Side-chain swaps in a minibinder against a Verrucomicrobiota peptidylprolyl isomerase

The target was a peptidylprolyl isomerase from Verrucomicrobiota, possibly just one domain of it, and the binder was a 65-residue miniprotein. Nothing here was measured: the structures are predictions, and every change in binding was computed from them.

Target sequence: MARPPLPARLVLPWLALLLAAPVQAADPGLPDGLYAEFGTPRGTIVCELHHHKAPLTVASFVGLAEGKLGPAPRRPYFDGLTFHRVVPDFVIQGGDPTGTGDGGPGYTFPDEFVPGLRHEAAGILSMANKGPDTNGSQFFLTLRETNRLNYLHSVFGRVVRGLEVLPKIQRGDKMTVKILRLGAAARAFRADEGTVKELAARTRKYTALPEPGPAAHFDDPSKVLPLEPPRARYFNFKLANFERTTGRRILARIHPKSPTAAEDAQPGAFMRSLAEKLGTARDGALAVYFVDDDSWRIWVGDTLTSQFAGKPGTAAELTKSGAIHDVKEALLEAAQARGNADFKQQQETLAAAKQPPPPPGQRVKLQADAVLDSLIFKLEPR

Starting binder: MRELIRELEEFLEKRPKLHRWLEEEFFDSDFGDFGPSENSPLFKIILRIYLSFFFGIFGRRRRKA

Here is the predicted structure of the unmutated complex.
Amino acid sequence: MARPPLPARLVLPWLALLLAAPVQAADPGLPDGLYAEFGTPRGTIVCELHHHKAPLTVASFVGLAEGKLGPAPRRPYFDGLTFHRVVPDFVIQGGDPTGTGDGGPGYTFPDEFVPGLRHEAAGILSMANKGPDTNGSQFFLTLRETNRLNYLHSVFGRVVRGLEVLPKIQRGDKMTVKILRLGAAARAFRADEGTVKELAARTRKYTALPEPGPAAHFDDPSKVLPLEPPRARYFNFKLANFERTTGRRILARIHPKSPTAAEDAQPGAFMRSLAEKLGTARDGALAVYFVDDDSWRIWVGDTLTSQFAGKPGTAAELTKSGAIHDVKEALLEAAQARGNADFKQQQETLAAAKQPPPPPGQRVKLQADAVLDSLIFKLEPR
Amino acid sequence: MRELIRELEEFLEKRPKLHRWLEEEFFDSDFGDFGPSENSPLFKIILRIYLSFFFGIFGRRRRKA
């Protein structure tokens, strides 16, 4: 007598459930990848997560969103949190369980800077922080280009749907975050505590000098730049972060006095001599602002001149042809013009608000933002 | 304190260019977000601007009608 097919009836529902288990969030028109779907009162925002390029940052974010990380009892961490900081035409920021800007998930992890992942448009997903290697759970989405944040904040994603929702977000709007795992690689991506610890252990930490100075990446000995906030410190962090990421050293100085005619008797003699003293004459770059003549100069190390010029050749050949000079002049002209335009906009904004003009040195600070970001763009590994 | 913070937030919401300038300049600072801390340098700057706009405290000039 055949046994009752009870296991077959139970297996059929179980097998059908397993075979018919919903493929999570296969949205028509999204390619295979890892995504964060933000539900908000203003609409849905979908971000692609750069899990191949920024696996540490993405693992922390995904692990929090899926309830695999964070304080006990673990739950989908971002669900019910707010966009607690909303700044028109700049950023929207969330991911703080306290809603004050001071909260985090009970751990921090190192910065993960990736050449080519830039704050170059609206819809960039990046980590908020309080200085080097202090990533917690707070993140922001850009509302515009803000490349001055490059090598200060870890970019880990971008908006692929719902870009028009971003400017509608209001302070205090609640969010939900659902992770969409499309394709085998995304489904296999690990975002648990062990994975984050392993990835963090393999990440270069900040070990450079934390403050500006003669041995640091940035120095402003006469304190020409604004001190509130301390701008030289953040330029120092940016340049040190570029080096720990790429192995390429860019140094910068606010220098009180331009060279005398004797010190600069040959074209570029002063800058070469200074680059030699600082160790960037062959392998690196140097940017200097001269206070007394209101000018910038740059030195590009011999091994970097072909990349900087965008042309094949030795440093000697590219110097003799004028190719290095032409690129330096174009870079500095554009960067100074950008800094001056930004300064003019700040003057107008403060005047319209009946406030004092920008502090002394603010124009130089805005030029430095543009000069240093332009050098970084030229010297990032290809 | 919460009532004052709410008033400062509302003041900035009506002045988006000023709001952006303030937040952009302090975004990477150890001073933190604009929030309830009366010791925050950003809070103190916002409060100074608010007072100068409505009460003329820092200028000691004739108030405009």
């Amino acid at each position: 007598m055949a046994r009752p097919p009870l296991p077959a009836r139970l297996v059929l529902p179980w097998l059908a459930l397993l075979l018919a288990a919903p493929v999570q969030a296969a949205d028509p028109g999204l390619p295979d990848g890892l995504y964060a779907e933000f539900g908000t009162p203003r609409g849905t925002i979908v971000c692609e997560l750069h899990h191949h390029k920024a696996p540490l940052t993405v693992a922390s974010f995904v692990g929090l969103a899926e309830g695999k990380l964070g304080p006990a009892p673990r739950r989908p961490y971002f669900d019910g949190l707010t966009f607690h900081r909303v700044v028109p035409d700049f950023v929207i920021q969330g991911g703080d369980p306290t809603g004050t800007g001071d909260g985090g998930p009970g751990y921090t992890f190192p910065d993960e800077f990736v050449p080519g992942l830039r704050h170059e448009a609206a819809g960039i997903l990046s980590m908020a922080n309080k200085g080097p290697d202090t990533n917690g759970s707070q993140f922001f989405l850009t509302l515009r280009e803000t490349n001055r944040l490059n090598y200060l904040h870890s970019v880990f994603g971008r908006v692929v749907r719902g870009l028009e929702v971003l400017p509608k977000i209001q302070r205090g709007d609640k969010m939900t975050v659902k992770i969409l795992r499309l394709g085998a690689a995304a489904r296999a991506f690990r975002a648990d505590e062990g994975t984050v610890k392993e990835l963090a252990a393999r990440t270069r930490k900040y070990t450079a000098l934390p403050e500006p100075g003669p041995a640091a990446h940035f120095d402003d000995p006469s304190k020409v730049l604004p001190l509130e906030p301390p701008r030289a410190r953040y330029f120092n962090f940016k340049l040190a972060n570029f080096e720990r990421t790429t192995g390429r050293r860019i140094l910068a100085r606010i220098h009180p006095k331009s060279p005398t005619a004797a010190e600069d008797a040959q074209p570029g003699a002063f800058m070469r001599s200074l680059a030699e003293k600082l160790g960037t004459a062959r392998d690196g770059a140097l940017a200097v602002y001269f206070v007394d003549d209101d000018s910038w100069r740059i030195w590009v190390g011999d091994t970097l001149t072909s990349q900087f010029a965008g042309k094949p050749g030795t440093a000697a050949e590219l110097t003799k042809s004028g190719a290095i000079h032409d690129v330096k002049e174009a870079l500095l002209e554009a960067a100074q013009a950008r800094g001056n335009a930004d300064f003019k906009q700040q003057q107008e904004t403060l005047a319209a608000a009946k406030q004092p003009p920008p502090p002394p040195g603010q124009r130089v600070k805005l030029q430095a933002d543009a000069v240093l970001d332009s050098l970084i763009f030229k010297l990032e590994p290809r | 304190m919460r009532e004052l913070i709410r008033e400062l937030e509302e003041f900035l919401e009506k002045r988006p260019k000023l709001h952006r300038w303030l937040e952009e300049e302090f975004f990477d600072s150890d001073f933190g977000d604009f929030g309830p801390s009366e010791n925050s340098p950003l809070f103190k700057i916002i409060l100074r601007i608010y007072l100068s706009f409505f009460f003329g405290i820092f200028g000691r000039r004739r108030r405009k009608a």

The binder sat mainly on its second helix. Its Phe27 lay among the target's Arg85, Phe90, Val91, Phe140, Leu149 and His153, while its Glu23, Glu24, Glu25 and Asp28 formed salt bridges with target Arg85, Arg144, Arg231 and Arg148, respectively. The first helix reached target Arg171, and the third touched target Gln355. Each mutant was made from the best design so far, the current lead, and compared with it.

Mutant 1 was P16M. Binder Pro16, early in the second helix, had rested against target Pro88. The calculation strongly disfavored the swap. It found no reliable placement for the binder, so there were no new contacts to read. Proline restricts the backbone and often suits the start of a helix, and a flexible methionine may have given up that support.

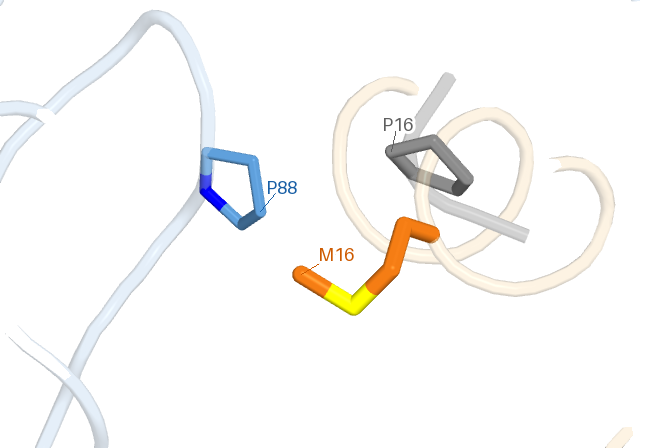
P16M beside target Pro88, with the old side chain in gray, the new one in orange and target residues in blue. Throughout, dashed lines are the polar contacts of just the one model drawn; only those that persist from model to model count as bonds in the text.

Mutant 2 was E9D+E13Q+R20K+E23D. In the binder's first helix, Glu9 and Glu13 had both paired with target Arg171. In the second, Arg20 lay against target Asp89 and Arg144, and Glu23 bridged to Arg85. Predicted affinity was lower. Lys20 and Asp23 kept their predecessors' contacts, but Asp9 and Gln13 only grazed the target, and binder Asp30 lost its bridge to target Arg233. Losing the charge pairing at Arg171 may have mattered, though no swap was tested alone.

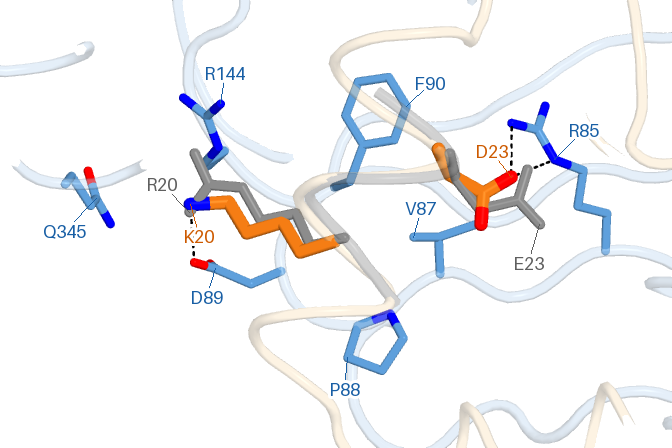
R20K+E23D with target Arg85, Val87, Asp89, Phe90 and Arg144.

Mutant 3 was E24K+E25Q+G32D+D33E. Binder Glu24 had paired with target Arg144, and Glu25 had bridged to Arg231 while hydrogen-bonding to Gln346 and Gln362. In the following binder loop, Gly32 brushed target Lys130 and Asp33 paired with Arg85. The modelled interface deteriorated sharply, leaving no trustworthy pose. Reversing one negative charge and erasing another opposite arginines was a plausible cause, but the loop swaps could also have contributed.

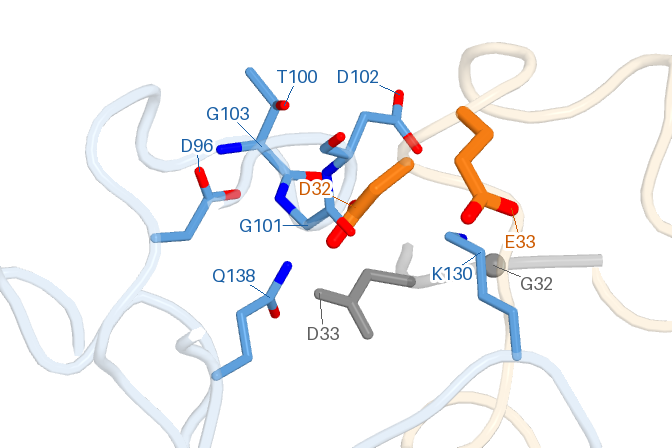
G32D+D33E overlaid on the earlier design's pose, near target Thr100, Gly101, Asp102 and Lys130.

Mutant 4 was I49Q. Ile49, in the binder's third helix, had leaned on target Gln355. This swap was predicted to destabilize the complex. Gln49 made no lasting contact, and the binder shifted, bringing its Phe31 against target Lys130 and Gly131 but losing the Asp30 bridge to Arg233. A long polar side chain seemed a poor substitute at this spot.

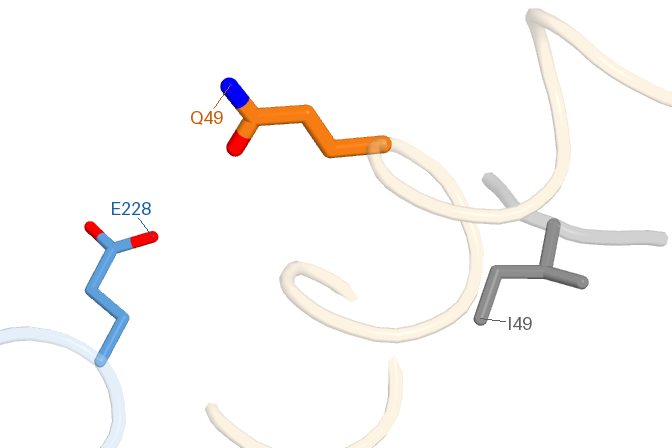
I49Q with target Glu228, the old binder overlaid on the new pose.

Mutant 5 was E25S. Binder Glu25, in the second helix, had linked target Arg231, Gln346 and Gln362. The calculation disfavored the serine. Only the backbone hydrogen bond to Arg231 survived at this position. Being short and neutral, serine presumably could neither reach the glutamines nor balance the arginine's charge.

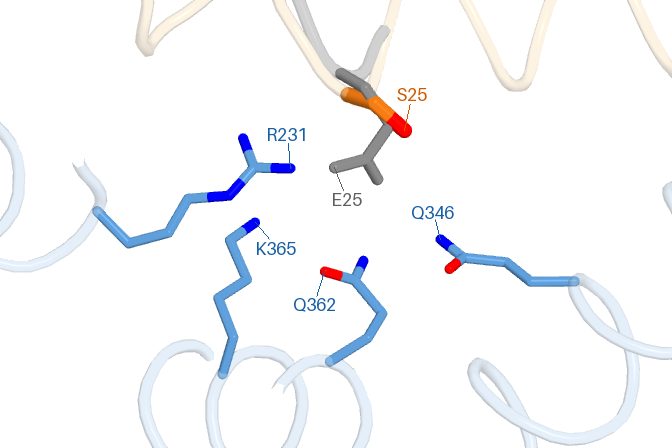
E25S among target Arg231, Gln346, Gln362 and Lys365.

Mutant 6 was E25G+F26E. Beside binder Glu25 and its polar network, Phe26 had lain against target Glu228 and Pro229. Predicted affinity was far lower, and the model could not settle on a pose. Glycine removes the acidic side chain and tends to weaken helices, while the new glutamate would put like charge near Glu228. Either could have done the damage.

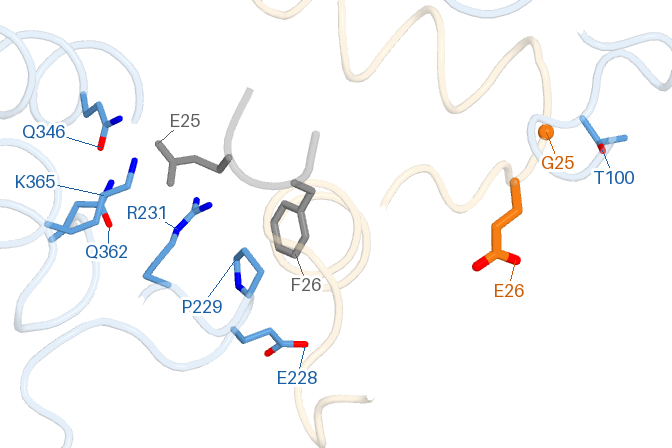
E25G+F26E overlaid on the earlier design's pose, with target Glu228, Pro229, Arg231, Gln346 and Gln362.

Mutant 7 was E9Y+F26Y. Binder Glu9 had formed a salt bridge with target Arg171, and Phe26 had covered Glu228 and Pro229. The modelled interface improved, and both swaps entered the current lead. Tyr9 lay against Arg171, Tyr26 kept the phenylalanine's partners, and binder Ser29 gained a backbone hydrogen bond to target Tyr234. Aromatic rings can pair well with both arginine and proline, which may explain the gain, though the credit could not be divided. The Glu9 salt bridge was evidently replaceable.

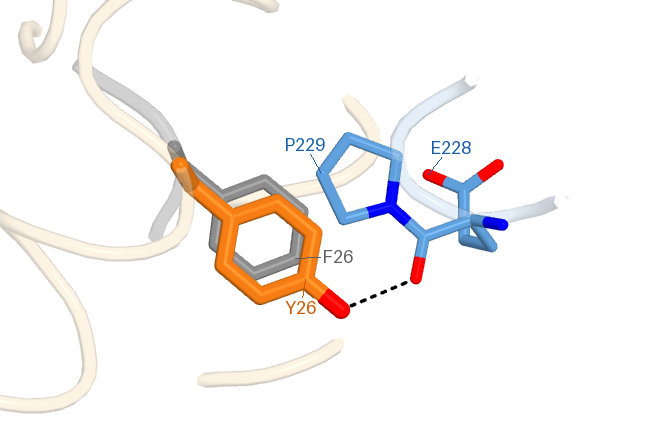
F26Y next to target Glu228 and Pro229.

Mutant 8 was F31H. In the current lead, the binder's loop residue Phe31 touched target Ala128, Asn129, Lys130 and Gln138. Predicted affinity was essentially unchanged, and the swap was not kept. His31 only skimmed Arg85 and Lys130, while binder Glu24 gained a bridge to target Arg148. Either the phenyl ring contributed little or gains elsewhere offset its loss.

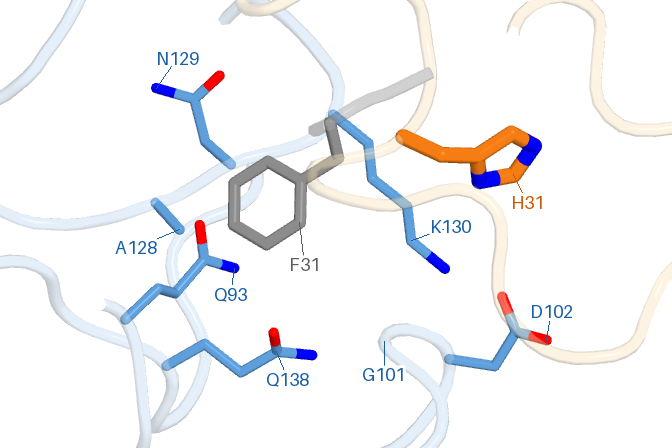
F31H near target Ala128, Asn129, Lys130 and Gln138.

Mutant 9 was E25L. Binder Glu25 still held its salt bridge to target Arg231 and its hydrogen bonds to Gln346 and Gln362. Leucine was predicted to destabilize the complex severely. It nestled against Gln346, Leu350 and Gln362, but the side-chain polar bonds were gone and the pose moved. Together with the serine result, this suggested that the site needed glutamate's charge and hydrogen bonding, which hydrophobic bulk could not replace.

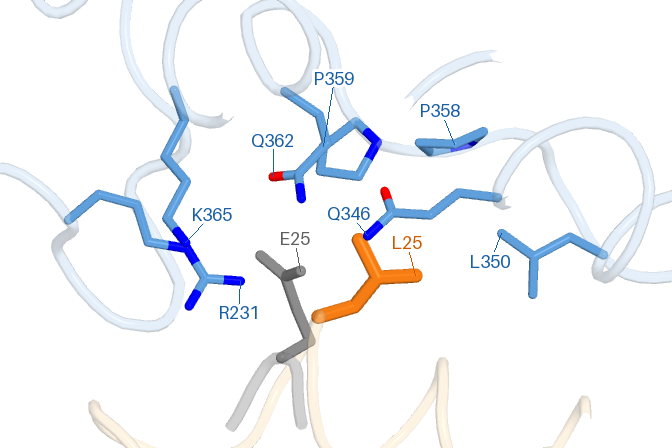
E25L with target Arg231, Gln346, Leu350, Gln362 and Lys365.

Mutant 10 was I49A. Binder Ile49 was still resting on target Gln355. The calculation favored alanine, and this became the current lead. Ala49 made a backbone hydrogen bond to Gln355, and binder Leu18 and Phe53 picked up contacts with target Gln355 and Ala353, respectively. Binder Ser52 lost its bond to Gln355, and Glu13 its bridge to Arg171. The smaller side chain probably let the third helix settle more snugly, which glutamine would not have allowed.

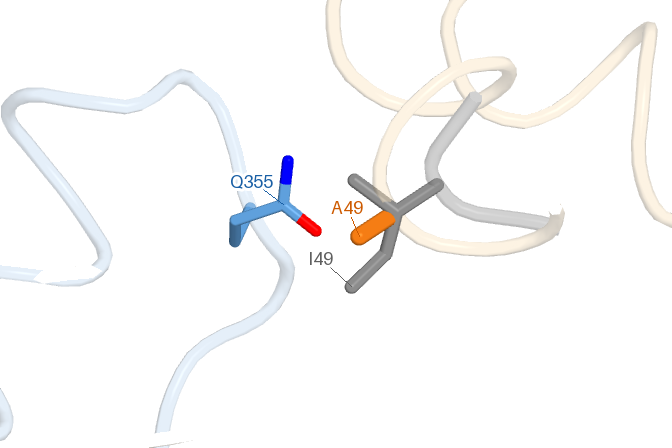
I49A beside target Gln355.

Mutant 11 was A49E. The binder's new Ala49 had been bonded through the backbone to target Gln355. With glutamate, predicted affinity was lower. Glu49 made only glancing contact with Gln355, and the return of the Glu13 bridge to target Arg171 did not compensate. Like the glutamine result, this fitted a position where a small side chain did best and a long polar one poorly.

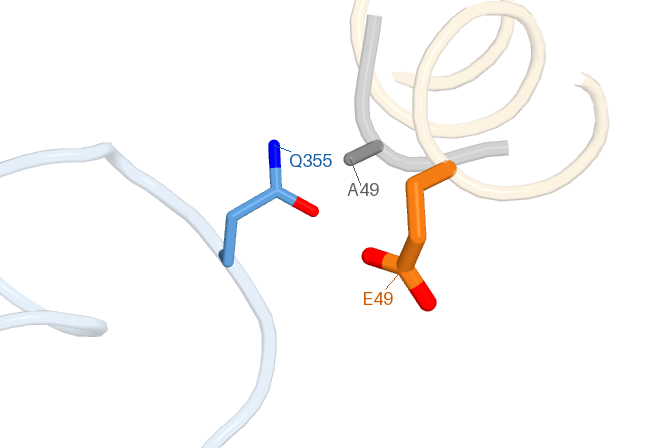
A49E beside target Gln355.

Mutant 12 was W21L+S29Y+F31S+P36H. In the binder's second helix, Trp21 had contacted target Gln346 and Leu350, and Ser29 had touched Pro229 and Tyr234. In the loop, Phe31 lay on target Ala128 and Asn129, while Pro36 had no stable partner. The set was predicted to stabilize the complex, and all four swaps were carried forward. Leu21 added target Thr349 to the tryptophan's contacts, Tyr29 spread across Pro229, Pro230 and Tyr234, and His36 reached Thr100. Ser31 made backbone hydrogen bonds with target His84 and Gln93 and also bonded to the backbone of Gly101, while binder Asp30 gained a backbone bond to Arg85. A small polar residue may have let the loop tuck against the target's strands while the tyrosine covered its prolines, but no single swap could be credited.

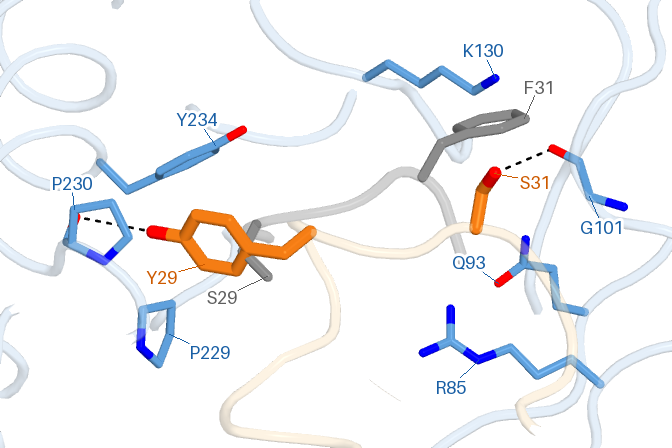
S29Y+F31S with target Arg85, Gln93, Gly101, Pro229, Pro230 and Tyr234.

Mutant 13 was I45A. Ile45, in the binder's third helix, had no persistent contact with the target. The modelled interface came out about level, so the current lead stood. Ala45 also stayed clear of the target. Contacts elsewhere were reshuffled, with binder Asp28 regaining its bridge to target Arg148 and Tyr26 losing a hydrogen bond to the Glu228 backbone.

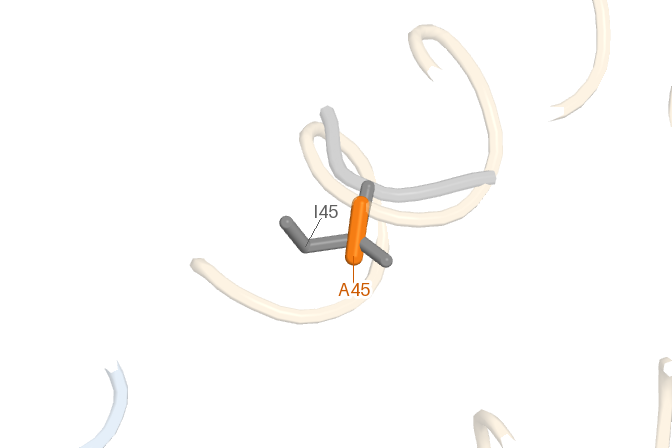
I45A, with no target residue near enough to be drawn.

Mutant 14 was L42Y. Leu42, also in the binder's third helix, had just brushed target Arg85. The swap was disfavored by the calculation. Tyr42 found no steady partner, and the hydrogen bonds from binder Asp28 to target His153 and from Ser31 to His84 disappeared. The larger ring may have disturbed the binder's own packing, although the contacts did not establish that.

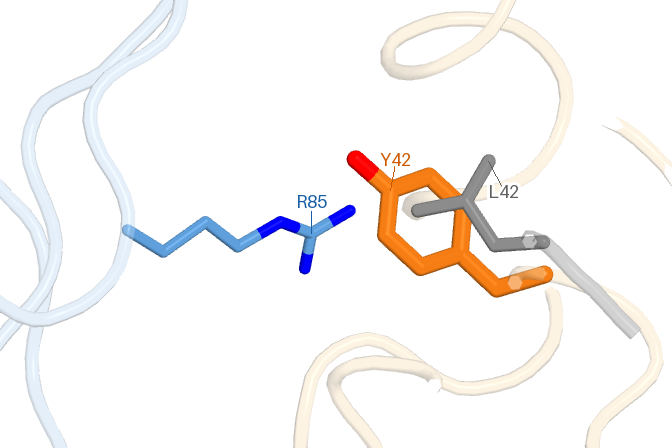
L42Y near target Arg85.

The best design overall was mutant 12, which carried E9Y+W21L+F26Y+S29Y+F31S+P36H+I49A relative to the start. Its predicted affinity was far higher than the starting binder's, and its interface was modelled with confidence.

Final binder: MRELIRELYEFLEKRPKLHRLLEEEYFDYDSGDFGHSENSPLFKIILRAYLSFFFGIFGRRRRKA

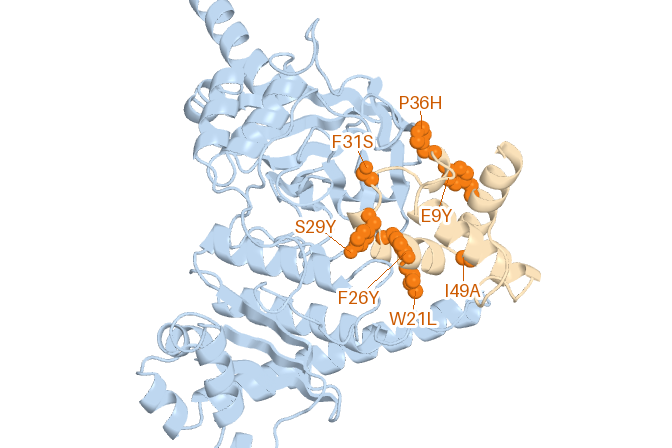
The whole final complex, with the target in pale blue, the binder in pale orange and side chains that differ from the start as orange spheres.

For this target, the predictions favored an interface carried by the binder's second helix. The clearest preferences were glutamate at 25, facing target Arg231, Lys365, Gln346 and Gln362, proline at 16 against target Pro88, and a small residue at 49 beside target Gln355. Binder Phe27 in its largely hydrophobic pocket and the acidic residues at 23, 24 and 28 stayed in every lead, though none was tested alone. With support only from combined swaps, the predictions also favored tyrosines at binder positions 26 and 29 over the target's Glu228 to Tyr234 stretch, tyrosine at 9 against Arg171, leucine at 21, serine at 31 and histidine at 36. They argued against removing the charge at 25, methionine at 16, long polar side chains at 49 and tyrosine at 42.